Client: The target is 4-oxalocrotonate tautomerase from Alteromonadales, possibly one domain of it, and the binder is a nanobody, numbered sequentially.

Target: MPIQVIMSEGLVSKRSAQVLHQQLGQIFLDNHEISDNRFMLPNIVGEVVFVDRELTFSGLAVSPLVIVELRVPAFTFATEVQKKRFISEATELVLSHTHGKLSKESIWVNAVYTVDGMWGIAGQAYTNAQLQQAIVNAE

Starting binder: QVQLQESGGGLVQAGGSLRLSCAASGNVDIDDAWGWYRQAPGKEREFVAAILSSGRTFYADSVKGRFTISRDNAKNTVYLQMNSLKPEDTAVYYCASNYGKYWGQGTQVTVSS

Co-folded model of the target and the binder:
């Protein structure tokens, strides 16, 4: 499940960005009650992308920005509680690493559902149902 | 305005313990997240610990297992329990509310070898 963090350069160090990405993966797993799942843990993947601070925008102007984007199966974030808790905790994590250099208004947290049957993992295609069953079987 | 006051700093021998307190006053939203940060001379301020609005806690790798952040909402106070202190923990410790909108003035922690 790719977790991408896109951010203006200079908001955090590389070390803080590594910690932030790990923490985002951990709150996703905890929020879905699969923190030690043998299938899902190795499938938390992603990257941090630093963008030149003159090339991030808000309100049609150059501005500091953080976007957290997850590509997830349609069975995740199934409840309003899961959605609200993840968005709130992810936003607070970004704020804690940026130390007042960024306001909440400059933080975006989005989940994108991938087309069913298009989960390509290690050369194998998975449906959403097959992924869900693999998670359940690895409890 | 929110005012933050740290206390509990001082001189301690390596291996010792200290408990820092951060009392908030004014128009504070106690359900906000809180953080502890530290700054050694000639270094940048670094993250130490956070407690999120959910109650979830996070720690820097260098202090994980030795430090514990907690809060007492009835007292508008956040704590940092620091155990197994090392000379490398020597710094001015700051608490922050609302993710750096409000900062305390800091408390000195000095760990002698």
């Amino acid at each position: 499940m790719p977790i991408q963090v896109i951010m203006s350069e200079g908001l955090v160090s590389k070390r803080s960005a590594q910690v932030l990405h790990q923490q985002l993966g951990q709150i996703f797993l905890d929020n879905h009650e699969i923190s030690d799942n043998r299938f899902m843990l190795p499938n938390i993947v992603g990257e941090v992308v630093f963008v030149d601070r003159e090339l991030t925008f808000s309100g049609l102007a150059v501005s500091p920005l953080v976007i957290v984007e997850l590509r997830v199966p349609a069975f995740t974030f199934a409840t309003e509680v899961q959605k609200k808790r993840f968005i709130s905790e992810a936003t607070e994590l970004v704020l804690s690493h940026t130390h007042g250099k960024l306001s909440k208004e400059s933080i975006w947290v989005n989940a994108v559902y991938t087309v069913d049957g298009m989960w390509g993992i290690a050369g194998q295609a998975y449906t959403n149902a097959q992924l869900q069953q693999a998670i359940v079987n690895a409890e | 305005q929110v005012q933050l006051q740290e206390s509990g700093g001082g001189l301690v021998q390596a291996g010792g313990s200290l408990r820092l307190s951060c009392a908030a006053s004014g128009n504070v939203d106690i359900d906000d997240a809180w953080g502890w940060y530290r700054q050694a001379p000639g270094k940048e301020r670094e993250f130490v610990a956070a407690i999120l609005s959910s109650g979830r806690t996070f720690y820097a790798d260098s202090v994980k297992g030795r430090f514990t952040i907690s809060r007492d909402n009835a007292k508008n106070t956040v704590y940092l329990q620091m155990n197994s202190l090392k000379p490398e923990d020597t710094a001015v410790y700051y608490c922050a509310s609302n993710y750096g909108k409000y900062w305390g003035q800091g408390t000195q922690v000095t760990v002698s070898s």

Where is the site?

Consultant: Mainly on the target's helical stretch from E89 to S96 and the following loop, with Q23, I27 and D30 alongside. Every structure and binding outcome here is computed, not measured.

Client: The first mutant is G100N, in the binder's CDR3, where glycine makes no steady contact. Is that favourable or unfavourable for binding?

Consultant: Favourable, as predicted, so it becomes the running best. Asparagine hydrogen-bonds to the backbone of target S96 and rests against target H99. Its amide probably supplies a grip that glycine cannot.

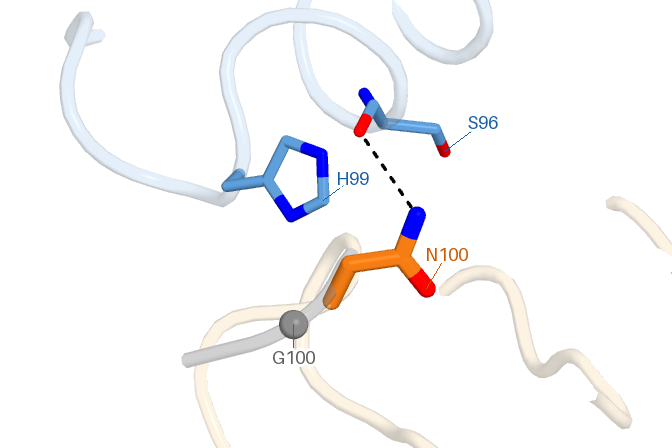
G100N near target S96 and H99, with the old side chain gray, the new orange and target residues blue. Throughout, dashed lines are the polar contacts of just the one model drawn; a bond that most other predictions lack is treated as absent in the text.

Client: Next is S53K, in CDR2. Serine hydrogen-bonds to target E92 through both backbone and side chain. True or false: this mutant no longer binds as well as the running best.

Consultant: False; predicted binding is about the same, and serine stays. Lysine keeps only the backbone bond and forms no salt bridge, so the serine hydroxyl seems dispensable.

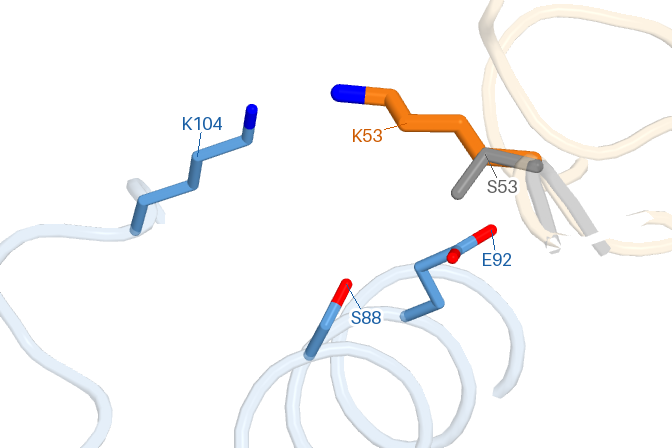
S53K with target S88, E92 and K104.

Client: N100Q lengthens the amide that touches target S96 and H99. Is binding diminished?

Consultant: Yes, diminished in the model, so asparagine stays. Glutamine bonds to the backbone of target L95, S96 and H99, and binder Y37 gains contacts, while binder Y99 loses its backbone bond to target G100. That loss may matter, but the contacts don't clearly explain the decline.

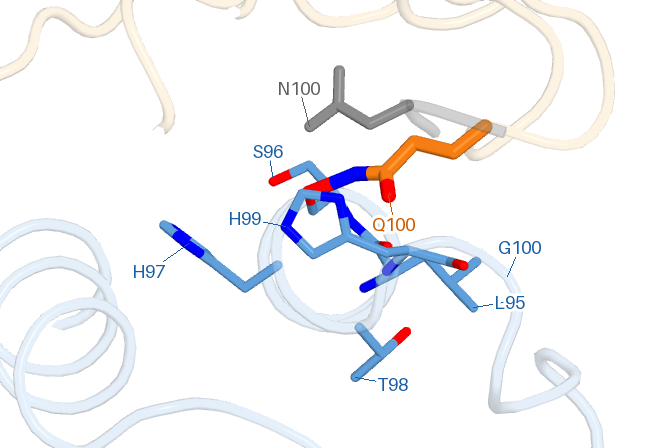
N100Q with the target stretch from L95 to G100.

Client: Now L52Y with Y99F. The CDR2 leucine lies against target E89, E92 and L93. The CDR3 tyrosine touches target E92, L95 and S96, and bonds to E92 and the G100 backbone. True or false: the pair makes a weaker binder.

Consultant: True, much weaker by prediction, with no reliable pose. A ring at 52 may crowd the helix, and phenylalanine lacks tyrosine's hydroxyl, but neither change is isolated.

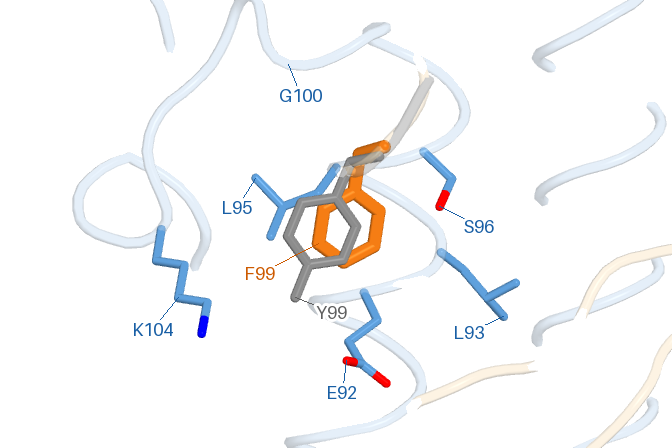
Y99F laid onto the earlier pose, near target E92, L95 and S96.

Client: N98H replaces a CDR3 asparagine that only grazes target G100. Favourable or unfavourable?

Consultant: Neither; it looks neutral in the prediction and is not kept. Histidine finds no steady partner, suggesting this position contributes little.

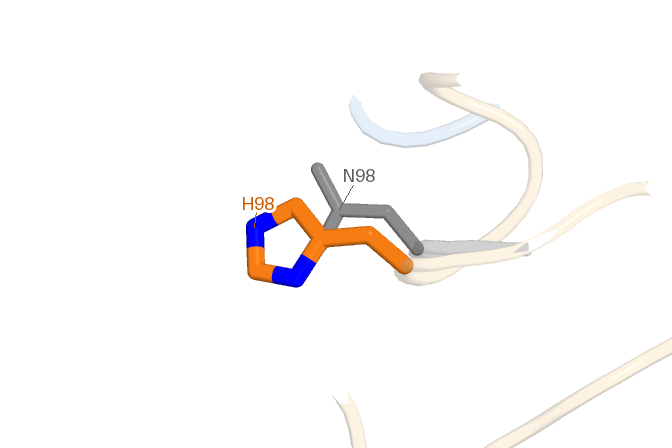
N98H, with no target residue close enough to draw.

Client: D32Y, in CDR1, replaces an aspartate that just brushes target E92. True or false: binding falls below the running best.

Consultant: False; it is expected to bind about as well, and aspartate stays. The ring makes no lasting contact, and removing a negative charge near target E92 brings no evident gain.

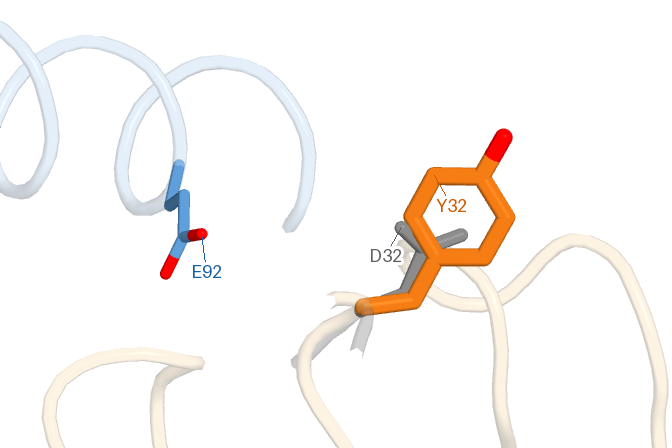
D32Y with target E92.

Client: D32K with Y99F changes that same peripheral aspartate and the tyrosine bonded to target E92 and G100. Is binding diminished?

Consultant: Yes, predicted binding drops, even though binder Y37 gains contacts. Lysine sits near target K104, a like charge. Phenylalanine still touches target E92 and L95 but loses both hydrogen bonds. Either could be responsible. Since a pose survives here, L52Y probably contributed to the earlier collapse.

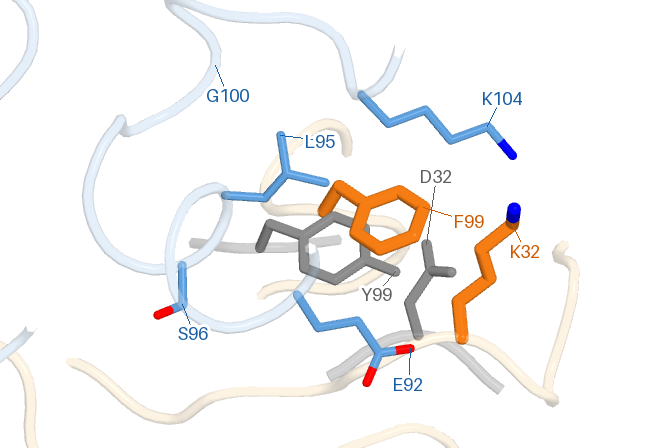
Y99F and D32K near target E92, L95 and K104.

Client: Next, F58Y with K101I. The CDR2 phenylalanine rests on target Q23, I27 and L93, and the CDR3 lysine hardly reaches target H99. True or false: these weaken the binder.

Consultant: True, and severely in the model, which finds no trustworthy pose. A hydroxyl may suit that largely greasy patch poorly, though the lysine change could also be the cause.

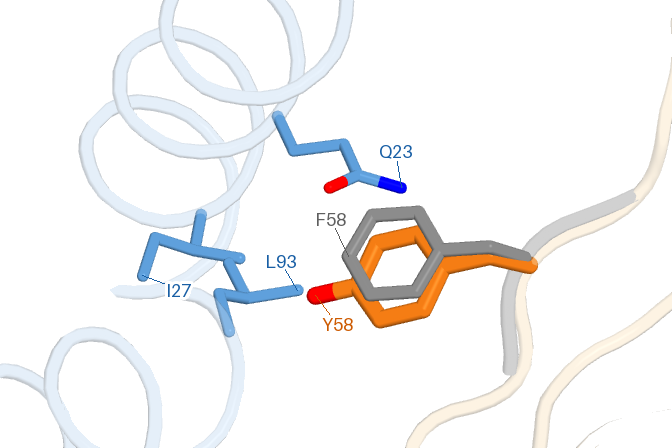
F58Y laid onto the earlier pose, with target Q23, I27 and L93.

Client: Now A33L with Y99D. The CDR1 alanine skims target E92 and S96, while the tyrosine lies along E92, L95 and S96. Favourable or unfavourable?

Consultant: Strongly favourable by prediction, and both enter the running best. Leucine packs against target E92 and L95. Aspartate forms a salt bridge with target K104, despite lying near the negative E92. The pose shifts: binder E44 pairs with target K101 and binder Y37 engages target S96 and H99, while binder N100 gives up those two partners. Fuller packing and charge pairing plausibly help, but neither change can be credited alone.

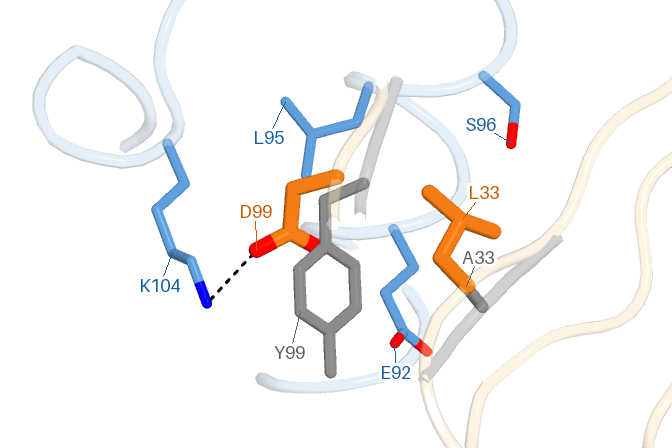
Y99D and A33L, the old binder laid onto the new pose, with target E92, L95, S96 and K104.

Client: Take L33D, L52F, S54A and R56Y together. The leucines cover the target helix around E92, the serine bonds to target E89, and the arginine forms salt bridges with target D30 and E89. True or false: this binds less well than the running best.

Consultant: True, far less well as computed, and no dependable pose emerges. Removing partners for the target's acids while adding an acid near E92 is a likely problem, though the four effects cannot be separated.

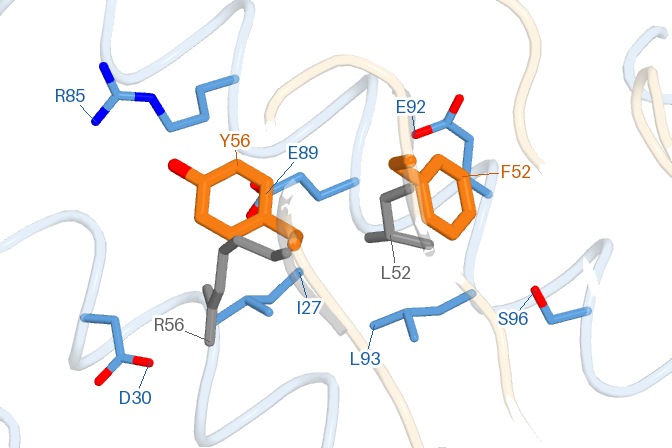
L52F and R56Y laid onto the earlier pose, near target D30, E89, E92 and L93.

Client: N100M replaces the asparagine, which now bonds to the backbone of target L95. Is binding diminished?

Consultant: No, it is predicted to be undiminished, and asparagine stays. Methionine settles against target S96 and H99. Binder R45 changes how it bonds to target H99, and binder E44 loses its salt bridge. The new packing may offset the lost polar contacts.

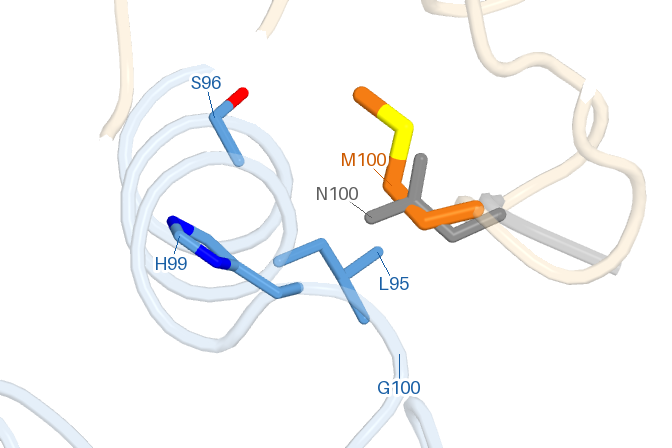
N100M with target L95, S96, H99 and G100.

Client: D29N alters a CDR1 aspartate with no steady target contact. True or false: it makes a weaker binder.

Consultant: False; modelled binding barely shifts, so the running best stands. Asparagine also stays clear of the target, which probably explains it, although binder D99 now packs against target K104.

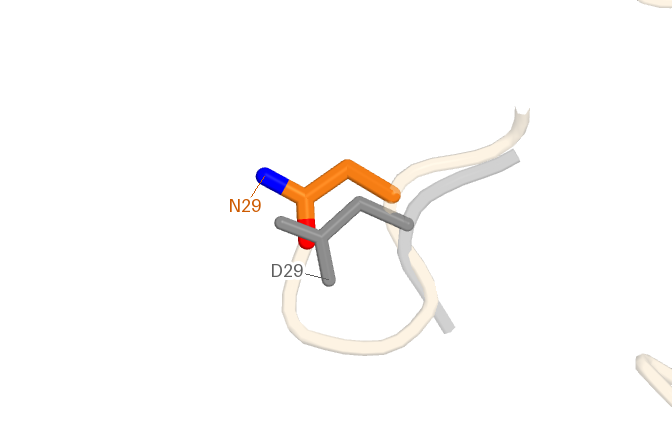
D29N, with no target residue near enough to show.

Client: Consider L33F, F58L, N98Y and N100L. Binder L33 touches target E92 and L95, F58 covers target Q23, I27 and L93, N98 has no partner, and N100 bonds to target L95. Favourable or unfavourable?

Consultant: Unfavourable, the model says. Binder F33 adds target S96, L100 lies against target H99 and G100, and Y98 finds nothing. Binder L58 retains only target L93, and binder E44, F47 and Y59 lose contacts. Thinner coverage at 58 is a plausible cause, but an unproven one.

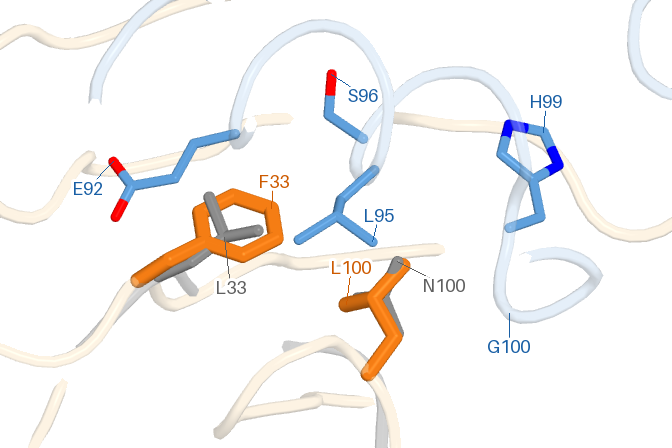
L33F and N100L near target E92, L95, S96 and H99.

Client: Now L33S, L52E, R56P and N100H. These replace both leucines around target E92, the arginine bridging target D30 and E89, and the asparagine bonded to target L95. True or false: binding no longer matches the running best.

Consultant: True; predicted binding is far poorer, without a credible pose. Glutamate would face the target's acids, and proline cannot form arginine's salt bridges. Any of the four may contribute.

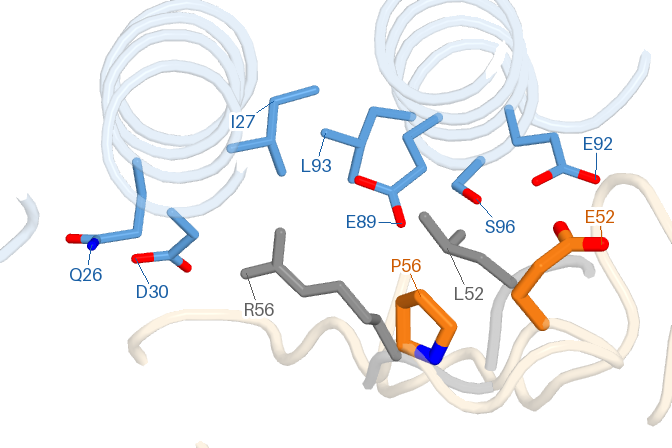
R56P and L52E laid onto the earlier pose, near target D30, E89, E92 and L93.

Client: Next come D29N, I30M, D31S and S53T. The three CDR1 residues have no steady contact, and the serine bonds to target E92. Is binding diminished?

Consultant: No, it is predicted to be enhanced, and all four are kept. Threonine preserves both bonds to target E92 and adds packing, probably through its methyl group. The others remain out of contact, though shedding two negative charges could help near an acidic site. D29N alone looks neutral, and the rest are not isolated.

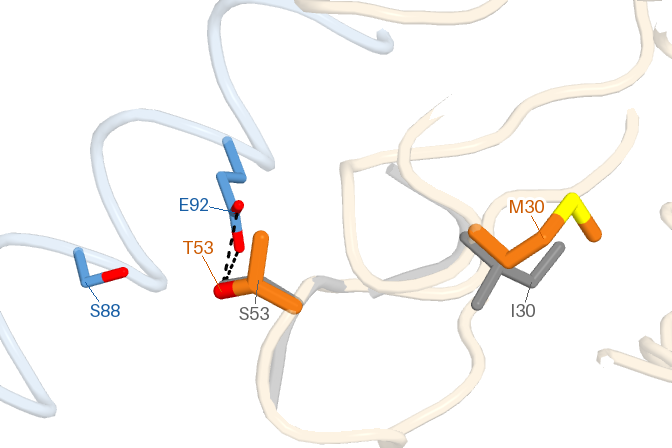
S53T and I30M, with target S88 and E92.

Client: Which design is best overall?

Consultant: That last mutant, predicted to bind far better than the start. It carries D29N, I30M, D31S, A33L, S53T, Y99D and G100N.

Final binder: QVQLQESGGGLVQAGGSLRLSCAASGNVNMSDLWGWYRQAPGKEREFVAAILTSGRTFYADSVKGRFTISRDNAKNTVYLQMNSLKPEDTAVYYCASNDNKYWGQGTQVTVSS

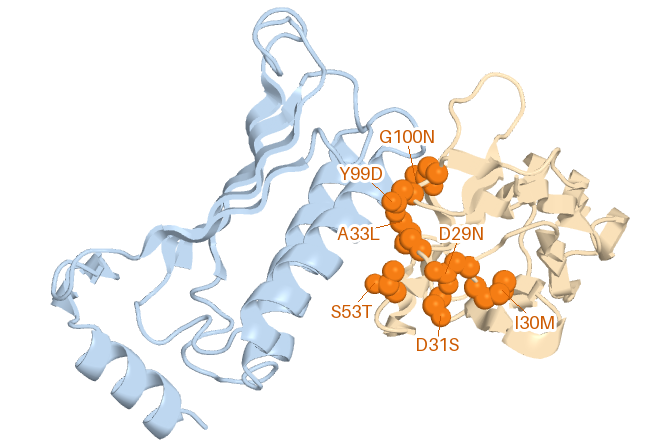
The final complex, target pale blue and binder pale orange, with changed side chains as orange spheres.

Client: What does this target want from a binder?

Consultant: The predictions favour leucines at binder 33 and 52 against the helix around target E92, with threonine at 53 and serine at 54 bonding to target E92 and E89. They favour phenylalanine at 58 over target Q23, I27 and L93. Charges are matched: binder R56 with target D30 and E89, binder D99 with target K104, and binder E44 and D61 with target K101 and R15.

Binder Y37, R45, F47 and W103 hold the region from target S96 to H99. Position 100 suits asparagine and tolerates methionine, while glutamine fares worse. Single changes at 29, 32 and 98 offer little.

The predictions discourage rings at 52, acids at 33 or 52, lysine at 32, and replacing R56 or F58, though each of those warnings comes from mutants with several changes.